The target was dihydrofolate reductase from Cyclobacteriaceae.

Target sequence: MIISIIVAKATNNAIGLKGDLPWRLPADLKHFKKTTAGHHVIMGRKTFETLNKPLPGRTHLVITSNHNYKVPEGHEVVHSLEEAIAIGKEKGLEKIFILGGAEIYKLALPYSQEMIITEIEAFPEADTYFPDFDKENWVIFDKSIHHKDENNPFDFAFVTYRRKAVP

Starting minibinder sequence: MSLDEAMKEFAKENKGYSDLFESAAKKNKGGKFSYRIFMVLSLHLEEGVDLLDILYLLFNKEGKTFDDFYEMYKKYAQ

Modelled complex:
Amino acid sequence: MIISIIVAKATNNAIGLKGDLPWRLPADLKHFKKTTAGHHVIMGRKTFETLNKPLPGRTHLVITSNHNYKVPEGHEVVHSLEEAIAIGKEKGLEKIFILGGAEIYKLALPYSQEMIITEIEAFPEADTYFPDFDKENWVIFDKSIHHKDENNPFDFAFVTYRRKAVP
Amino acid sequence: MSLDEAMKEFAKENKGYSDLFESAAKKNKGGKFSYRIFMVLSLHLEEGVDLLDILYLLFNKEGKTFDDFYEMYKKYAQ
Repeated sequence: MIISIIVAKATNNAIGLKGDLPWRLPADLKHFKKTTAGHHVIMGRKTFETLNKPLPGRTHLVITSNHNYKVPEGHEVVHSLEEAIAIGKEKGLEKIFILGGAEIYKLALPYSQEMIITEIEAFPEADTYFPDFDKENWVIFDKSIHHKDENNPFDFAFVTYRRKAVP
Repeated sequence: MSLDEAMKEFAKENKGYSDLFESAAKKNKGGKFSYRIFMVLSLHLEEGVDLLDILYLLFNKEGKTFDDFYEMYKKYAQ
């Protein structure tokens, strides 16, 4: 099973400010929807609550320490990342996506074989950052470069990283 | 395209989202049409995201709130 991180981050690794994204990039939202459609998505409780309700066409696995937390039918509450991964393996899933937040990204990095990163050429103010990772362990599998326009005011790239095979 | 014309078209194309918009309005009470709200709504919509982007820009240009968006949605989604 492939464990894939999906995230949009700025050049300074910014991913959030006061619970919001520190940029406007509609093209990234479209890319996220297309990429995750039909898949299981794993996230922390706070990230889930920002969605107002489950996203259509995705199965949500929500990580929380609150054993009384409820999610709508067709979605699941889990109490660790390892529990979410075990569910995906038991179901025979080919791929699962890690949606964050920052703590979930940090926990997921050691388990992940793939990162789909929107790299935004910006240095916004932020209070939340994507964790550091050792780029020597990763290769760029695919890169799609996009220039800013009237609707997307940043240069950015969709980059797929894959973990190098360990000798 | 005017804000009113865009809102009318958006609401007609996207009936059935009243609960989503109501929930977003309650969480944002009195606030602007923030990018966070735009992001959440665009992630849920199957169609009309381009028109929602136009509405996001127009509501912010005119200094209107997300409560104003929800009231206009209810008016035209009937």

All structures and binding effects described here were predicted by computation, and none was measured.

## Mutant 1

F38L+D53Y was predicted to be damaging relative to the starting design, the first baseline. Binder Phe38 had rested against target Pro26 and Leu29, while Asp53 formed a salt bridge with target Arg24. The mutant could not be placed reliably, and neither swap could be blamed alone.

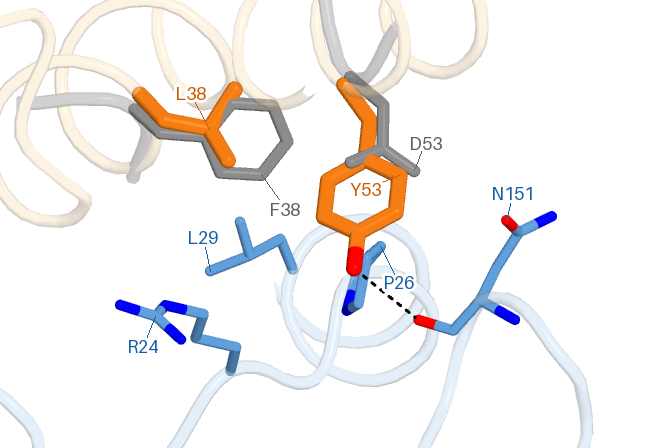
D53Y and F38L near target Arg24, Pro26, Leu29 and Asn151, with old side chains gray, new ones orange and target residues blue. Here and below, any dashes link polar atoms that lie close in one sampled model; only those that persist from model to model count as bonds in the text.

## Mutant 2

L20E+S42E was a far poorer predicted binder. Binder Leu20 had lain against target Lys53, and the backbone of binder Ser42 had hydrogen-bonded to target Lys33. Although both glutamates might have paired with those lysines, no dependable binding arrangement emerged.

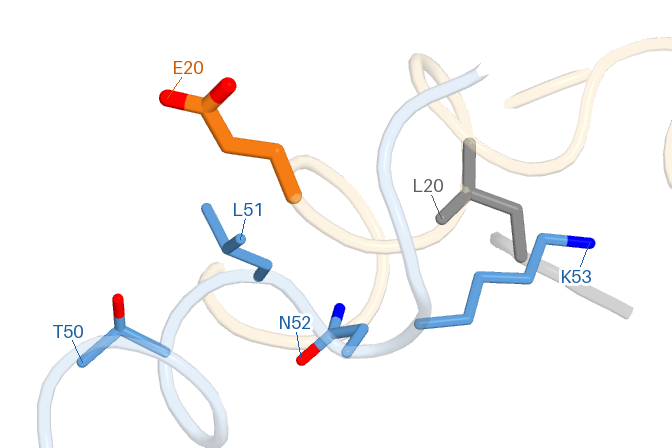
L20E overlaid on the baseline pose, beside target Thr50, Leu51, Asn52 and Lys53.

## Mutant 3

L3I was predicted to be tolerated, with essentially no change, and was not kept. Neither side chain at this helix 1 position touched the target consistently. Two hydrogen bonds to the target backbone disappeared elsewhere, at no evident cost.

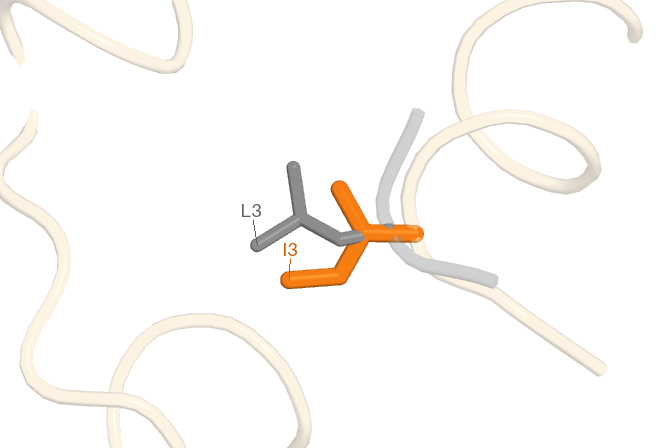
L3I, with no target residue near enough to draw.

## Mutant 4

R36K+S42Y+L45Q was predicted to be severely damaging. Binder Arg36 had formed a salt bridge with target Asp20, and the backbones of binder Ser42 and Leu45 had both hydrogen-bonded to target Lys33. The modelled complex was too uncertain to show which interaction suffered.

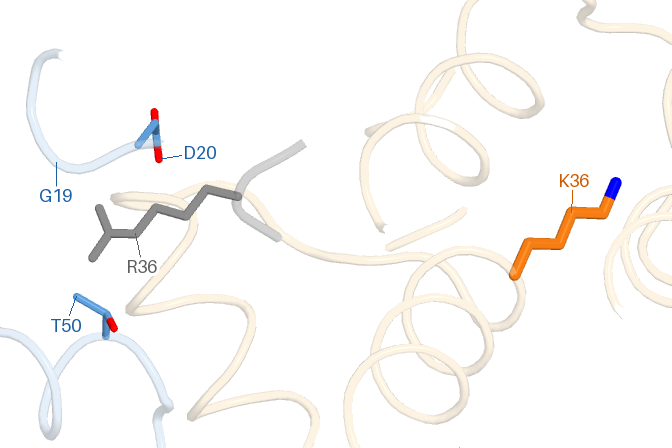
R36K overlaid on the baseline pose, near target Gly19, Asp20 and Thr50.

## Mutant 5

A24V+D53Y+N60E was predicted to be advantageous and became the baseline. On binder helix 2, Val24 packed against target Asn52, which alanine had only grazed. On helix 4, Tyr53 gave up the salt bridge to target Arg24 and lay against target Pro26 and Asn151, while binder Glu60 took over the bridge.

Binder Ser23 and Tyr56 also gained hydrogen bonds to target Asn52 and Arg24, respectively. Together, the swaps plausibly added packing without leaving the arginine unpaired.

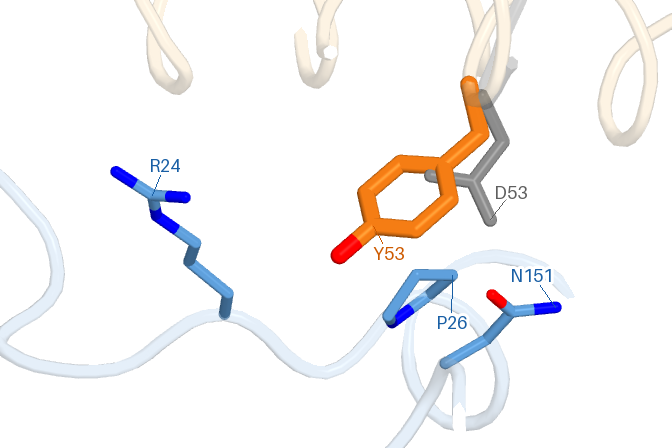
D53Y among target Arg24, Pro26 and Asn151.

## Mutant 6

V40E gave a poorer predicted binder. Val40, on binder helix 3, had contacted target Leu51. Glutamate kept that contact and added hydrogen bonds to target Asn52 and Lys53. However, binder Ser23 lost its bond to target Asn52, and binder His44 lost interactions with target Leu51 and Leu55. The new bonds may not have repaid those losses and the cost of removing water from a charge.

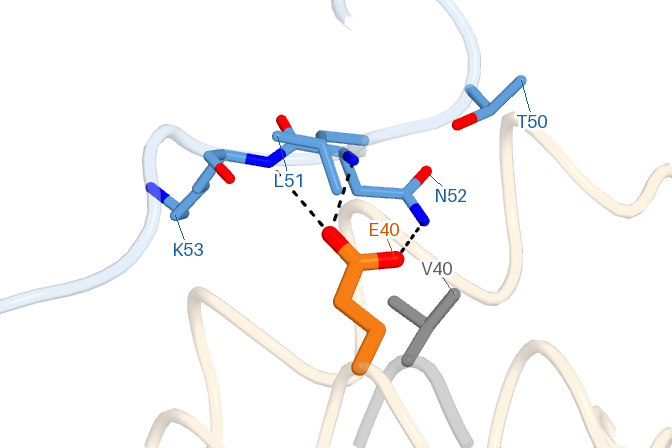
V40E beside target Thr50, Leu51, Asn52 and Lys53.

## Mutant 7

L20Y was predicted to be damaging. The tyrosine retained leucine's contact with target Lys53, reached target Asn52 and hydrogen-bonded to the backbone of target Leu51. Meanwhile, binder His44 traded its bond to that backbone for one to target Pro54, suggesting that tyrosine competed with an existing interaction.

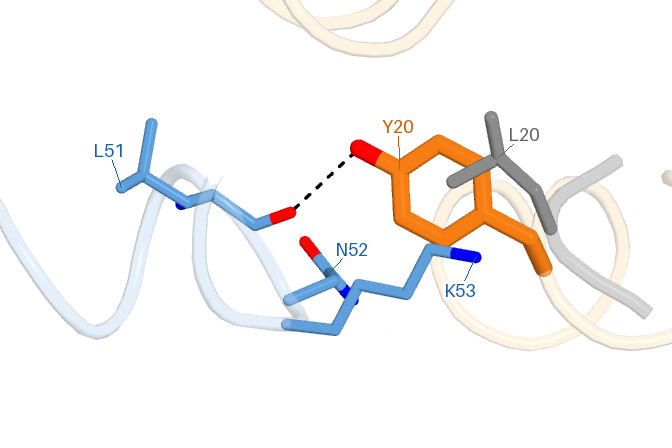
L20Y beside target Leu51, Asn52 and Lys53.

## Mutant 8

R36Q+V40T+L43W produced a much poorer predicted binder. Binder Gln36 replaced the salt bridge to target Asp20 with a hydrogen bond, and Thr40 only brushed the target. Leu43 had sat against target Phe32, Lys33 and Leu55, whereas tryptophan left Lys33 and reached target Leu29 and Leu51. Lost charge pairing, looser packing and excess bulk were all possible causes.

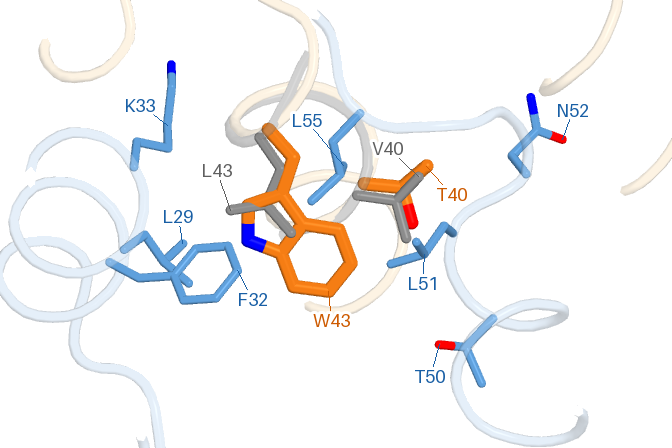
L43W and V40T with target residues including Leu29, Phe32, Leu51 and Leu55.

## Mutant 9

L20I+S23E+R36M was predicted to be damaging. Binder Ile20 still touched target Lys53, but Glu23 lacked serine's hydrogen bond to target Asn52. Met36 lay against target Asp20 without arginine's salt bridge or its bond to the target Gly19 backbone. Packing apparently substituted poorly for these polar interactions.

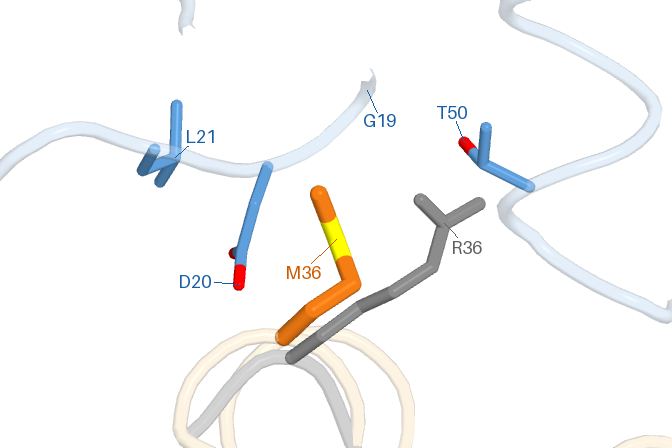
R36M near target Gly19, Asp20, Leu21 and Thr50.

## Mutant 10

K27R+L43R+E60M was predicted to be highly damaging. Binder Lys27 had bonded to the backbone of target Glu49, Leu43 had occupied a largely nonpolar patch, and Glu60 had paired with target Arg24. Charging that patch or removing the pair could have hurt, but no trustworthy pose was available to tell.

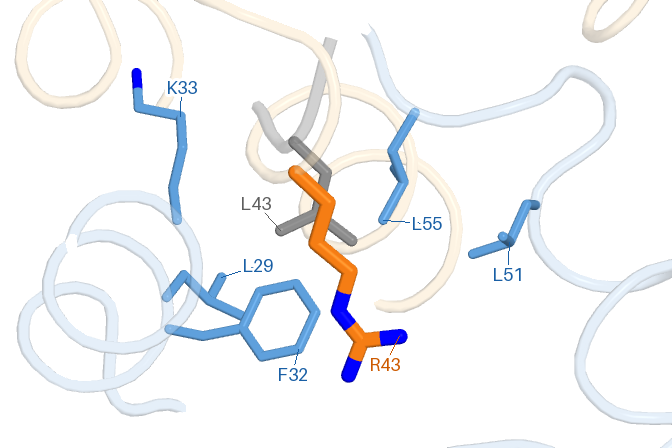
L43R with target Leu29, Phe32, Lys33, Leu51 and Leu55.

## Mutant 11

M39K+G63N was a far poorer predicted binder. Met39, on binder helix 3, had packed against target Leu21 and Leu29, while Gly63 lay in a binder loop without lasting target contact. The mutant's placement was uncertain, leaving the cause unresolved.

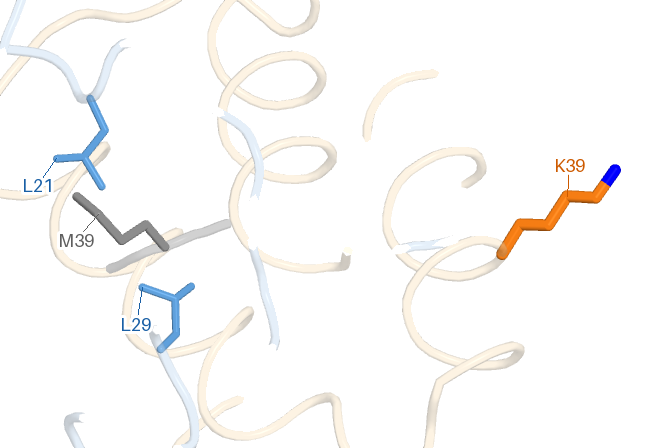
M39K overlaid on the baseline pose, beside target Leu21 and Leu29.

## Mutant 12

R36E was predicted to be damaging. Glutamate stayed against target Asp20, turning a salt bridge into a meeting of like charges, and the bond to target Gly19 vanished. This single swap suggested that arginine's polar interactions mattered beyond simply filling space.

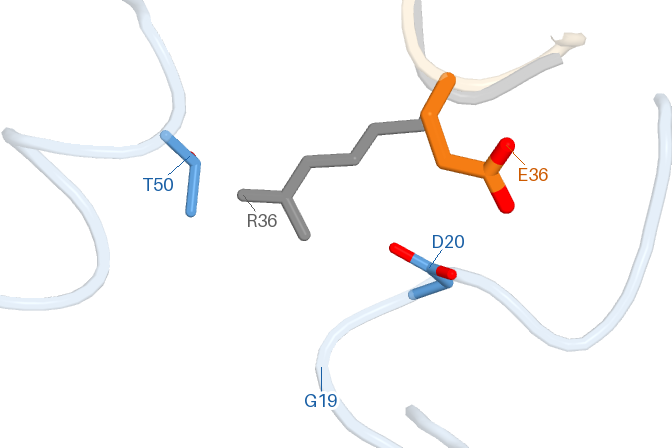
R36E near target Gly19, Asp20 and Thr50.

## Mutant 13

M39K+V49E was a better predicted binder, and both swaps entered the baseline. Binder Lys39 preserved methionine's contacts with target Leu21 and Leu29, presumably through its hydrocarbon stem. On binder helix 4, Glu49 formed a salt bridge with target Lys33, which valine had scarcely reached.

M39K had also appeared in mutant 11, so the outcome depended on its partner swap. The new bridge was a plausible contributor, though V49E was never tested alone.

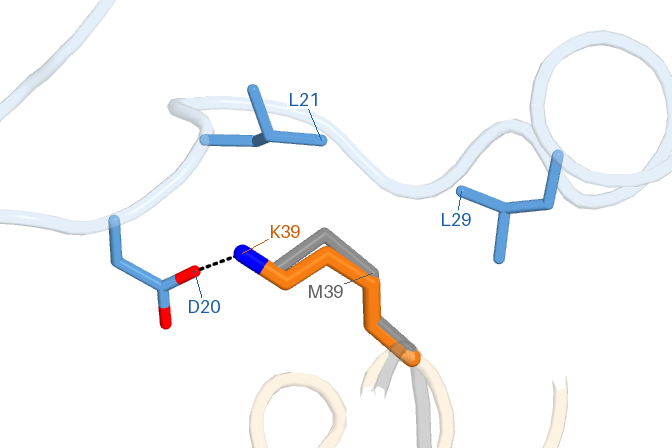
M39K beside target Asp20, Leu21 and Leu29.

## Mutant 14

D19N+L20V+L43D was predicted to be severely damaging. In this baseline, binder Asp19 and Leu20 had little or no target contact, whereas Leu43 packed against target Phe32 and Lys33. A short, charged aspartate beside the aromatic ring was the likeliest problem, although the swaps were not separated and no reliable pose emerged.

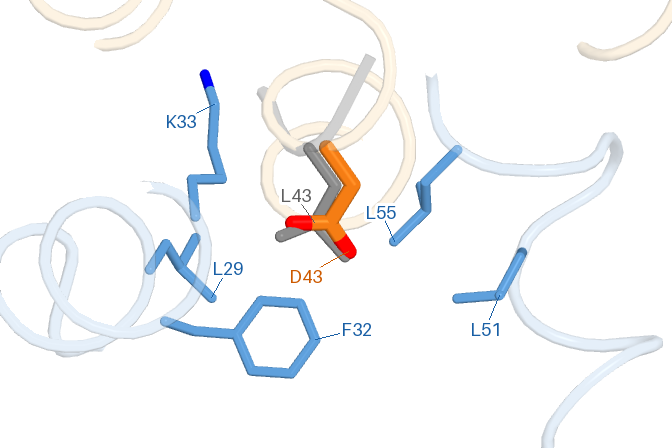
L43D overlaid on the baseline pose, among target Leu29, Phe32, Lys33, Leu51 and Leu55.

## Mutant 15

V40N yielded a poorer predicted binder. Valine had only skimmed target Thr50, Leu51 and Asn52, and asparagine made closer contact with Asn52. As with V40E, binder His44 lost its bond to the target Leu51 backbone, though here it gained one to target Lys53. Polar side chains at position 40 may have unsettled this neighborhood.

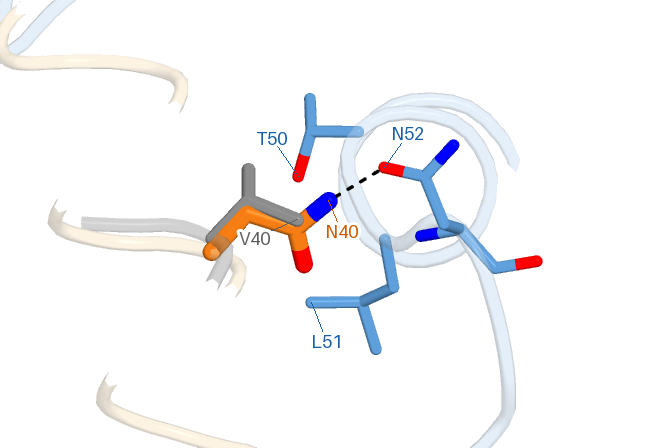
V40N beside target Thr50, Leu51 and Asn52.

## Mutant 16

R36K+E49L was predicted to be damaging. Binder Lys36 touched target Asp20, as arginine had in this baseline. Leu49 lay against target Lys30, forfeiting the salt bridge to target Lys33. That loss was the more visible explanation, although R36K could have contributed.

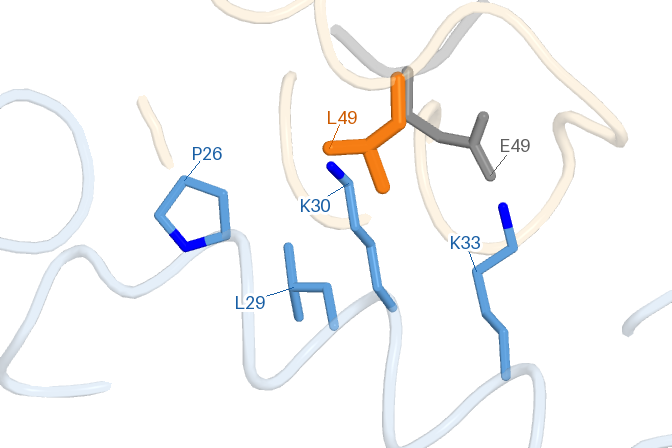
E49L near target Pro26, Leu29, Lys30 and Lys33.

## Mutant 17

Y56F was predicted to be advantageous and was carried forward. Removing the hydroxyl on binder helix 4 exchanged a hydrogen bond to target Arg24 for packing against it. Elsewhere, binder Val24 regained contact with target Asn52 and binder His44 bonded to the target Lys53 backbone, while binder Tyr53 lost a bond to target Asn151. With binder Glu60 supplying a countercharge, the arginine may have been better served by a plain ring.

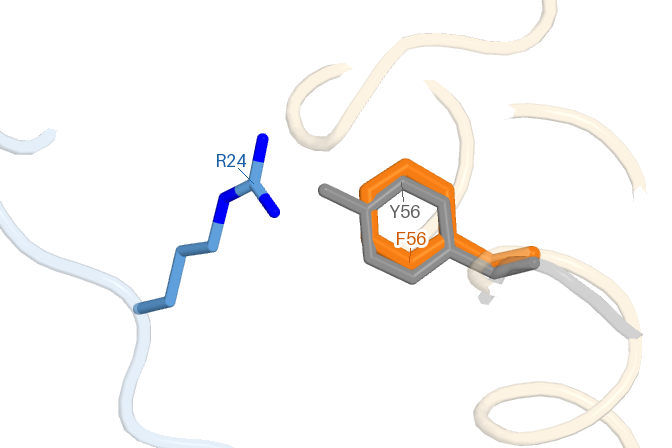
Y56F beside target Arg24.

## Mutant 18

H44W gave a much poorer predicted binder. His44, on binder helix 3, had hydrogen-bonded to the backbones of target Leu51 and Lys53 and packed against target Lys53 and Leu55. Tryptophan kept only the Lys53 packing, instead reaching target Pro56 and bonding to the target Pro54 backbone. The larger ring probably could not reproduce histidine's fit against this loop.

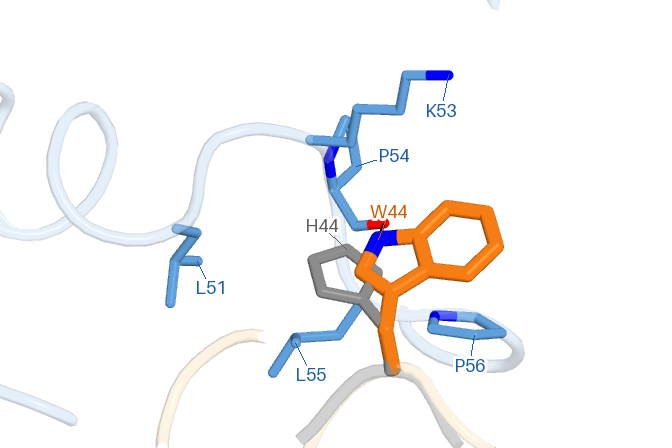
H44W among target Leu51, Lys53, Pro54, Leu55 and Pro56.

## What the predictions favored

The best design was mutant 17, which carried A24V+M39K+V49E+D53Y+Y56F+N60E. It was a far better predicted binder than the start, with a confidently modelled interface.

Final sequence: MSLDEAMKEFAKENKGYSDLFESVAKKNKGGKFSYRIFKVLSLHLEEGEDLLYILFLLFEKEGKTFDDFYEMYKKYAQ

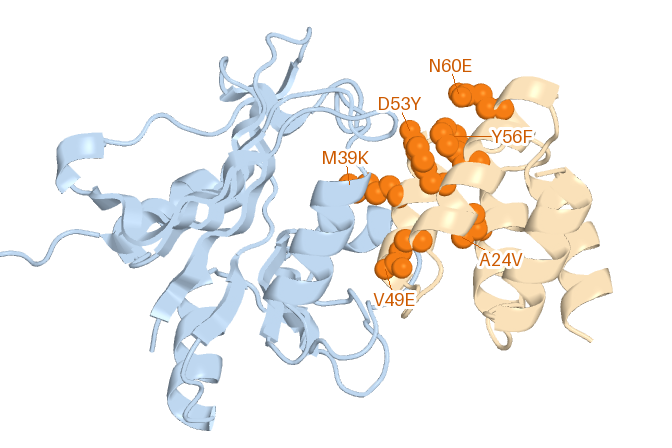
The final complex, with the target pale blue, the binder pale orange and side chains differing from the start as orange spheres.

On binder helix 3, the predictions favored hydrocarbon packing around target Leu29, supplied by Phe38, Leu43 and probably the stem of Lys39. Polar contacts flanked this center: binder Arg36 paired with target Asp20, binder Tyr35 and His44 bonded to the target backbone, and the binder backbone at Ser42 and Leu45 held target Lys33.

On helix 4, they favored acids and aromatic rings. Binder Glu49, Asp50 and Glu60 paired with target Lys33, Lys30 and Arg24, respectively, while binder Tyr53 covered target Pro26 and binder Phe56 lay against target Arg24. On helix 2, the modestly sized Leu20, Ser23 and Val24 met target Asn52.

The predictions disfavored large rings at binder positions 20 and 44, polar replacements for Val40, and charge reversal at Arg36. Charged or bulky replacements for Leu43 also fared badly, though always alongside other swaps. Extra hydrogen bonds brought no predicted benefit when they came at the expense of His44's bond to target Leu51.